# Tuning a minibinder against an SsgA family regulator

Our starting design is a 69-residue minibinder that lays its fourth strand alongside a strand of its target, an SsgA family sporulation and cell division regulator from Streptomycetaceae.

Here is the target: MTCPETPRIPSQRRPAGSCAVPLELRAVVCPGITVSVAACLRYDPAEPYAVYLDNHTDLDEPITWMFARDLLAAGMDAWAGTGDVSVHPGTGATSQTLFIALGGENGTVVLRAEAAPVKAFLTATERIVPFGAEPRHLDLDGLLHRLLEERPPEPDR

And here is the starting binder: HLSPEEKAEKMARKFLEENGFSGLRFTAEPKEDYVDLVAKAEKDGKHVRFKFVYEIELDELDLKDAKVN

The two are predicted to dock like this:
Amino acid sequence: MTCPETPRIPSQRRPAGSCAVPLELRAVVCPGITVSVAACLRYDPAEPYAVYLDNHTDLDEPITWMFARDLLAAGMDAWAGTGDVSVHPGTGATSQTLFIALGGENGTVVLRAEAAPVKAFLTATERIVPFGAEPRHLDLDGLLHRLLEERPPEPDR
Amino acid sequence: HLSPEEKAEKMARKFLEENGFSGLRFTAEPKEDYVDLVAKAEKDGKHVRFKFVYEIELDELDLKDAKVN
């Protein structure tokens, strides 16, 4: 066998060029009652169309959601939704917040976030990969190397 | 007629009882615009300490933290 490959990222370090922004969310559990949840938005230019939202709580295991960066950005200004995810700004007393609805097997979770950290996150992602430039930032060479290295199964004869 | 502290405790009691907690004890510290509320409760033989903030103008209760003792 070839020498053990020195892992390029053998540790828990974040890939170069990525970004992450911590934020505190409020999960709406019923009218007038919320639960604060520590969270983090993450972006990796190797997956330039996606954002990740990690939700941490002392009472539950962490939950990670993946959704389109374009959806989050559109939701900053108006209602935007596809499939199980919708995002929209608040109004009146909540005008500086976003509502993020996440659907799943066990129903919909509604999260409220301050708009400013989300906007800062999106601005940071745009400095890494501008909107519209996503195809130019895919790790195409790395993908091609993996495809050429991983051969399709030989047909049985 | 309920004070902010009494409103906060009423909302928290209803929430915790609906989630199966009993033996509820509350300590409230009112501030100008909100109430800091600590609740101690029991469920399934475990003792849990909850921290809430009641935002008076919004009439909204937020659970900030829960810790098993």
């Amino acid at each position: 066998m070839t020498c053990p490959e020195t892992p390029r990222i053998p540790s828990q370090r974040r890939p170069a060029g990525s970004c992450a922004v911590p934020l505190e969310l409020r999960a709406v559990v019923c009218p007038g009652i919320t639960v604060s949840v520590a969270a983090c938005l993450r972006y990796d230019p190797a997956e330039p169309y996606a954002v990740y939202l990690d939700n941490h709580t002392d009472l539950d295991e962490p939950i990670t959601w993946m959704f389109a960066r374009d959806l989050l950005a559109a939701g900053m200004d108006a209602w935007a939704g596809t499939g199980d995810v919708s995002v929209h700004p608040g109004t009146g007393a909540t005008s500086q917040t976003l509502f993020i609805a996440l659907g799943g097997e066990n129903g919909t979770v509604v999260l409220r976030a301050e708009a400013a950290p989300v906007k800062a996150f999106l601005t940071a992602t745009e400095r890494i990969v501008p909107f519209g430039a996503e195809p130019r930032h895919l790790d195409l060479d790395g993908l091609l190397h993996r495809l050429l290295e991983e051969r399709p199964p030989e047909p049985d004869r | 007629h309920l004070s902010p502290e009494e409103k906060a405790e009423k909302m928290a009691r209803k929430f915790l009882e609906e989630n199966g907690f009993s033996g509820l004890r509350f300590t409230a510290e009112p501030k100008e615009d909100y109430v800091d509320l600590v609740a101690k409760a029991e469920k399934d033989g475990k003792h849990v300490r909850f921290k809430f903030v009641y935002e008076i103008e919004l009439d909204e209760l937020d659970l900030k933290d829960a810790k098993v003792n």

The backbones of binder L61 and L63 hydrogen-bond to target G32, T34 and S36. Binder E55, E60 and D62 gather around target R26, while F15, on the binder's first helix, rests against target V29 and I33.

Every structure and effect we discuss comes from computational prediction, not measurement. Each variant is built on the best design so far, which we call the template.

## 1. F15D and K64D

Of the two, the template and the F15D/K64D variant, the better predicted binder is the template, by far. Binder F15 gives up its hydrophobic ring, and K64, on strand 4 near target R26, reverses its charge. Relieving that repulsion sounds helpful, but no reliable pose emerges, and we cannot separate the two effects here.

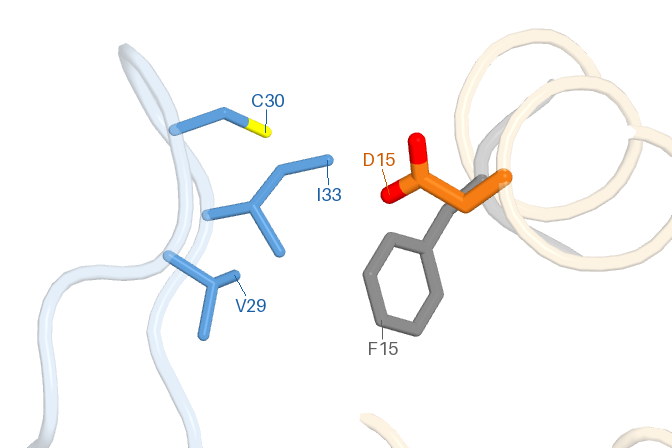
F15D laid onto the template's pose, with the old side chain gray, the new one orange, and target V29, C30 and I33 blue. Each close-up shows one of several predicted models, with close polar atoms joined by dashes; the discussion ignores those that don't recur across predictions.

## 2. E55V

Set against the template, E55V is predicted to underperform by a wide margin. Binder E55 reaches from strand 3 to form a salt bridge with target R26. Valine, short and uncharged, makes no lasting contact, which suggests that this bridge matters.

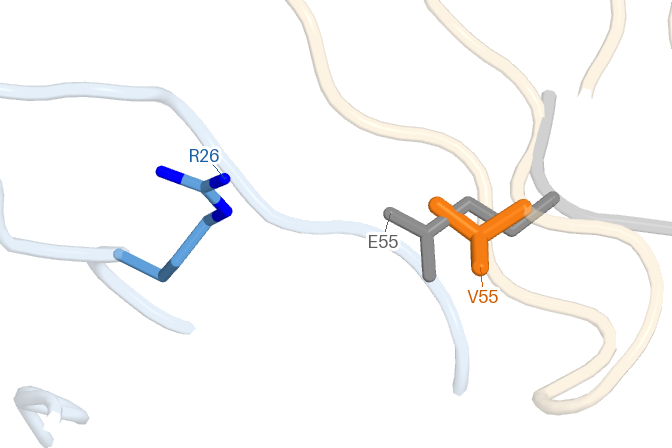
E55V beside target R26.

## 3. F15D

With F15D alone, the binder is expected to hold the target far less avidly. The packing against target V29 and I33 gives way to an uncertain pose, probably because a charged aspartate suits that hydrophobic patch poorly. This mutation would be enough to account for our first result.

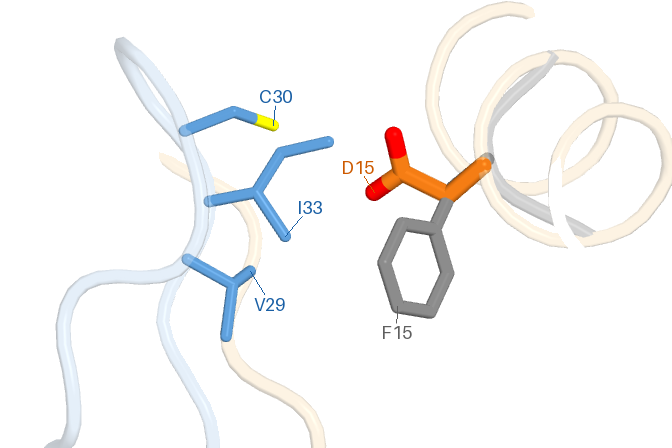
F15D laid onto the template's pose, with target V29, C30 and I33.

## 4. F15V and D62E

The predicted consequence of F15V with D62E is greatly weakened binding. In the template, binder D62 bridges to target R26 and hydrogen-bonds to T34 and S36. Glutamate may overreach those partners, and valine may fall short of the hydrophobic patch, but without a dependable pose either could be responsible.

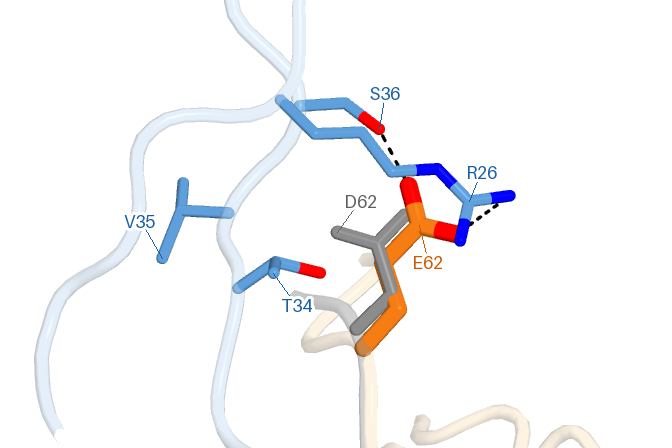
D62E with target R26, T34, V35 and S36.

## 5. M11T and D62Q

The modelled interaction between the target and the M11T/D62Q variant is essentially unaffected, so we keep the template. On helix 1, binder M11 only grazes target G32 and I33, whereas T11 settles against I33. Binder Q62 still leans on target R26 but loses the aspartate's salt bridge and hydrogen bonds, while binder E60 shifts from target G32 to T34. The gains may offset the losses.

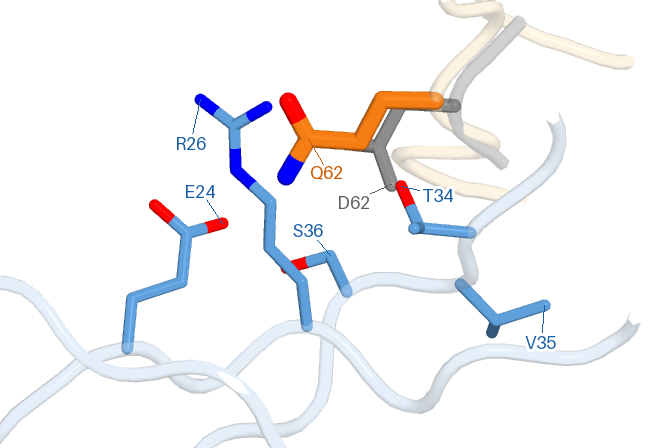
D62Q with target E24, R26, T34, V35 and S36.

## 6. E60L and K64L

Under E60L and K64L, predicted binding is far worse. Binder E60, on strand 4, forms salt bridges with both target R26 and R112, and leucine can offer neither. The variant cannot be placed with confidence; the missing charge at 60 is a plausible cause, although K64L may contribute.

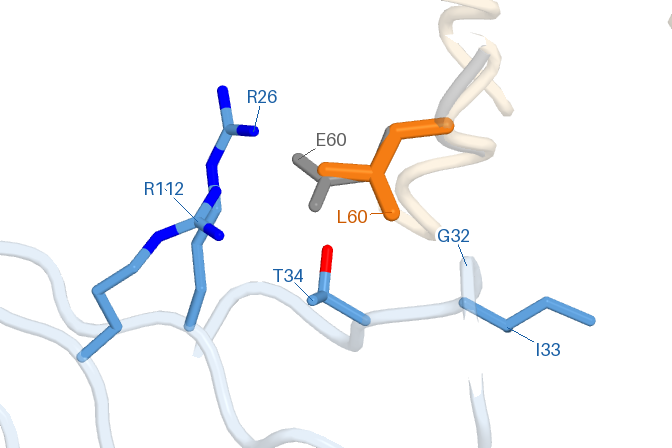
E60L laid onto the template's pose, with target R26, G32, I33, T34 and R112.

## 7. E55D and K64Q

Between the template and the E55D/K64Q variant, the better predicted binder is the template. Binder D55 keeps its negative charge yet loses the bridge to target R26, and binder Q64 merely brushes target S36. Reach may therefore matter at position 55, though the paired mutation leaves that open.

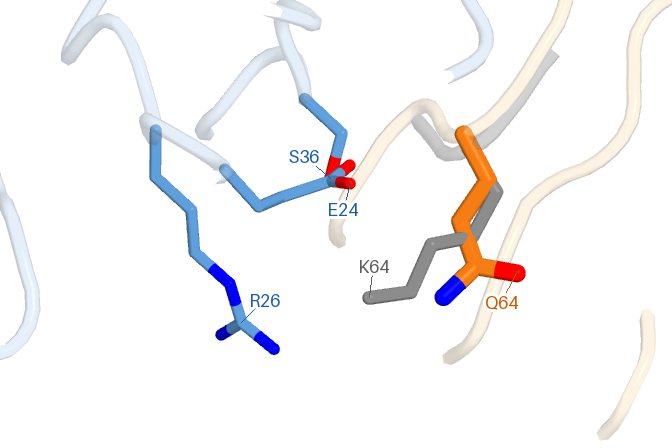
K64Q with target E24, R26 and S36.

## 8. H47T and D62N

Set against the template, H47T with D62N is predicted to outperform it, and we carry both forward. Binder position 47, on strand 3, has no stable target contact before or after. Binder N62 gives up the salt bridge but still lies against target R26 and hydrogen-bonds to T34 and S36.

Elsewhere, binder L58 picks up target T94, and binder E60 trades its contact with target G32 for packing and hydrogen bonding with T34. Asparagine, close to aspartate in size, seems to preserve bonds that the longer glutamine loses. Still, neither mutation can take the credit alone.

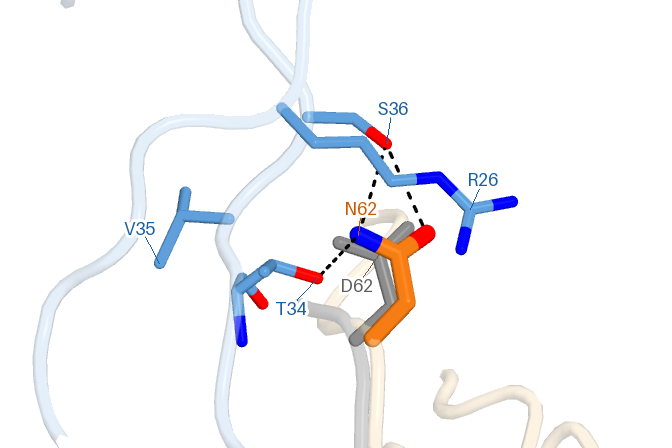
D62N with target R26, T34, V35 and S36.

## 9. E60R and K64R

With E60R and K64R, the binder is expected to bind far less avidly, and no trustworthy pose appears. In this template, binder K64 bridges to target E24, which arginine could also do in principle. The harsher change is at 60, where a positive charge would face target R26 and R112 and probably repel them.

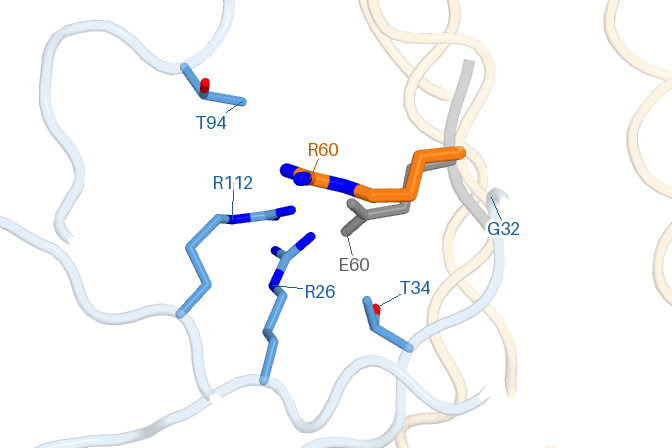
E60R laid onto the template's pose, with target R26, G32, T34, T94 and R112.

## 10. E60K

The computed consequence of E60K is sharply weakened binding. Here position 60 changes alone, and its links to target R26, R112 and T34 give way to an unresolved pose. The likely explanation is that lysine turns attraction to the arginines into repulsion.

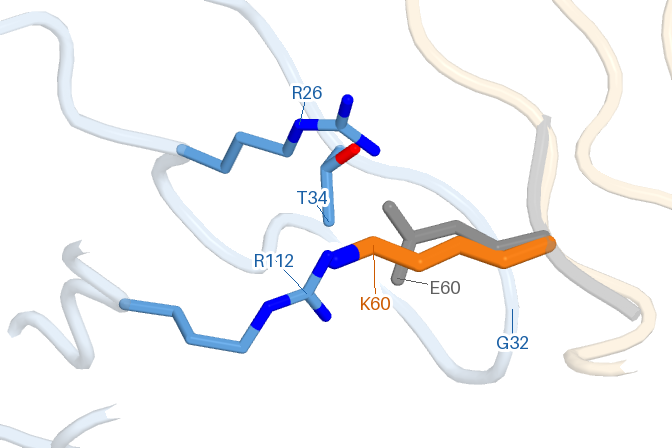
E60K laid onto the template's pose, with target R26, G32, T34 and R112.

## 11. K40Y

The predicted interaction between the target and the K40Y variant benefits, so Y40 joins T47 and N62 in the template. Neither lysine nor tyrosine at this position on binder strand 2 keeps contact with the target. The only interface change is that binder L58 lets go of target T94, so the contacts do not explain the gain.

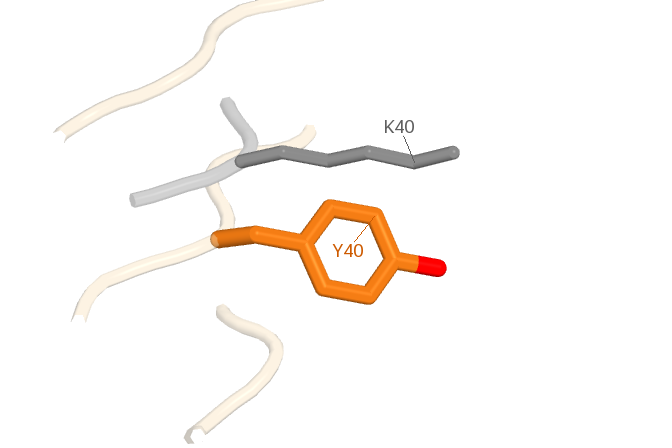
K40Y, with no target residue close enough to be drawn.

## 12. L61F and L63F

Under L61F and L63F, modelled binding is much worse. These binder leucines supply the backbone pairing with the target strand, and L63 also nestles against target V35. Bulkier rings may crowd that arrangement, but the variant's placement is too uncertain for us to tell.

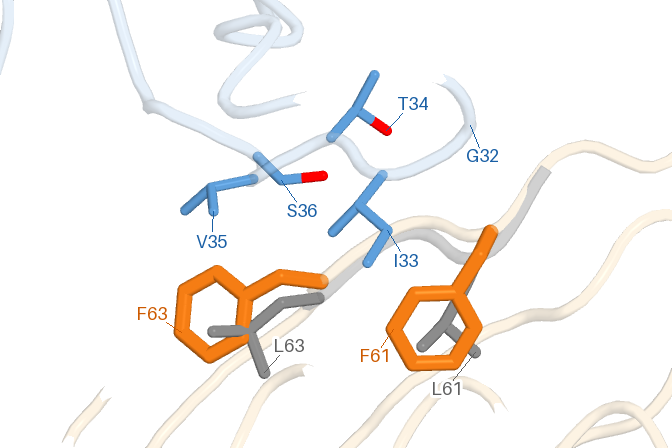
L61F and L63F laid onto the template's pose, with target G32 through S36.

## 13. E60H

Of the template and the E60H variant, the template is by far the better predicted binder. Histidine can hydrogen-bond, but it is mostly neutral and a poor substitute in salt bridges to target R26 and R112. No convincing pose remains, suggesting that polarity alone is not enough here.

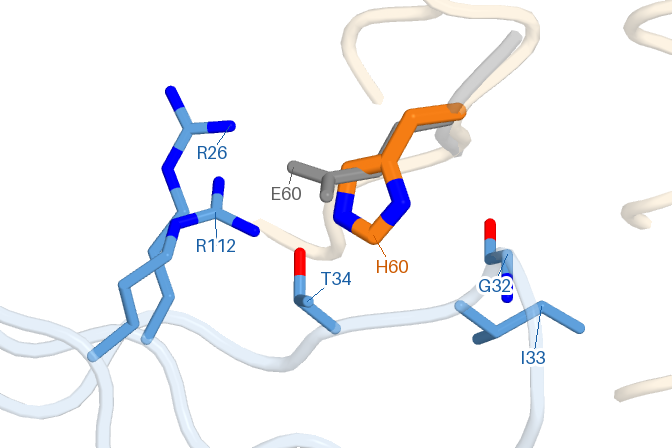
E60H laid onto the template's pose, with target R26, G32, I33, T34 and R112.

## 14. E60W and K64A

E60W with K64A is predicted to fall far short of the template. These mutations remove the binder charges that pair with target R26, R112 and E24, and the variant finds no clear position. Tryptophan can stack against arginine, but we see no sign that it compensates.

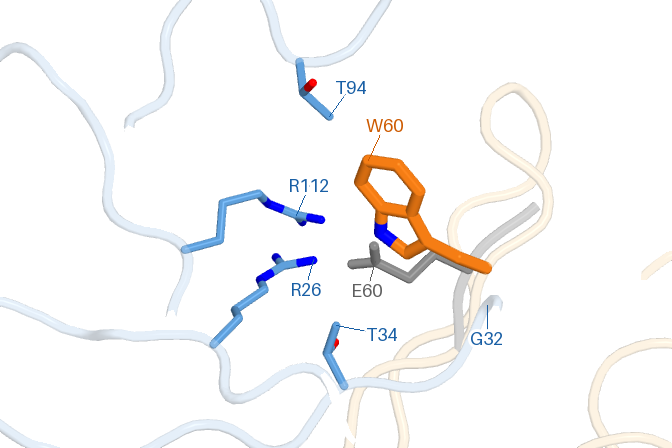
E60W laid onto the template's pose, with target R26, G32, T34, T94 and R112.

## 15. L61I and N62Y

With L61I and N62Y, the binder is expected to grip the target much less tightly. Isoleucine branches next to the backbone that pairs with target G32 and T34, and tyrosine puts a large ring where asparagine bonds to target T34 and S36. Either could disturb the strand pairing, though we have no reliable pose to inspect.

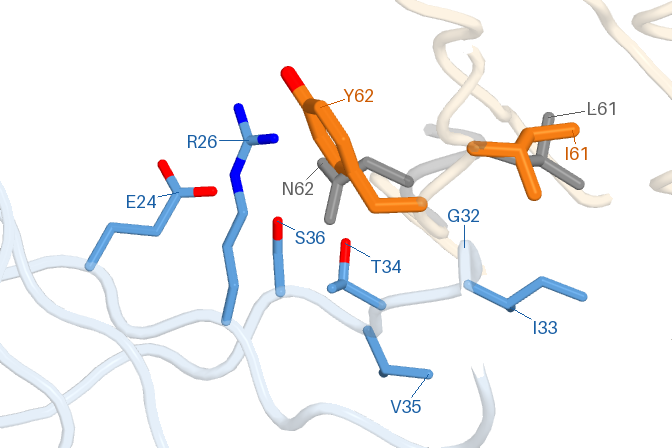
L61I and N62Y laid onto the template's pose, with target E24, R26 and G32 through S36.

## 16. F15M and L63A

The predicted consequence of F15M with L63A is much weaker binding, in a different pose. Binder M15 touches target V29, whereas this template's F15 touches I33. Binder A63 loses both the backbone pairing and the contact with target V35. Leucine's bulk may help hold the strand in place, but F15M could share the blame.

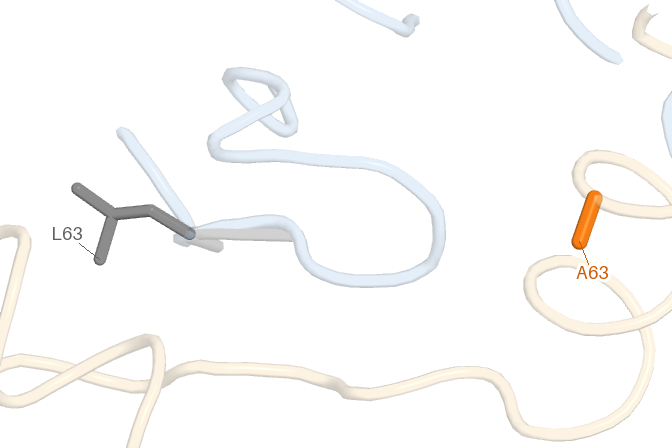
L63A, with the old binder laid onto the new pose and no target residue close enough to be drawn.

## What this target wants

The best design is variant 11, carrying K40Y, H47T and D62N. It is predicted to bind far better than the start, with a confidently modelled interface.

Here is its sequence: HLSPEEKAEKMARKFLEENGFSGLRFTAEPKEDYVDLVAYAEKDGKTVRFKFVYEIELDELNLKDAKVN

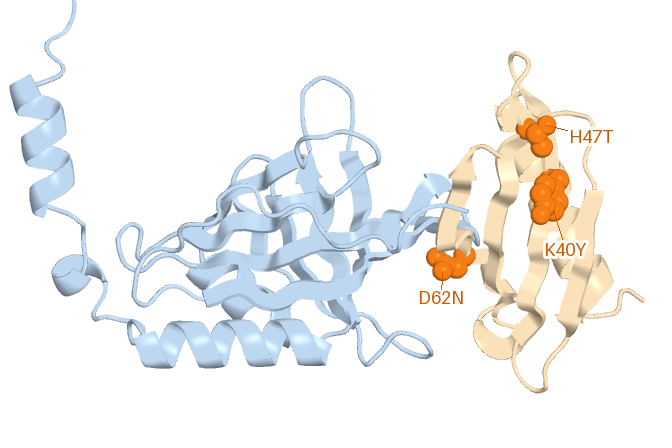
The whole final complex, with the target pale blue, the binder pale orange, and side chains that differ from the start as orange spheres.

The predictions favor a binder strand that pairs with target G32, T34 and S36, with leucines at binder positions 61 and 63. Between them, they favor a compact hydrogen-bonding residue such as asparagine, which need not be charged. They also favor glutamates at binder 55 and 60, both meeting target R26 and the latter reaching R112, and phenylalanine at binder 15 against target I33. Binder Y40 and T47 belong to the favored design, though neither has an evident interface role.

The predictions argue most directly against aspartate at binder 15, valine at 55, and lysine or histidine at 60. Paired mutations also caution against other replacements at those positions, resizing the strand leucines, or putting a bulky ring at 62.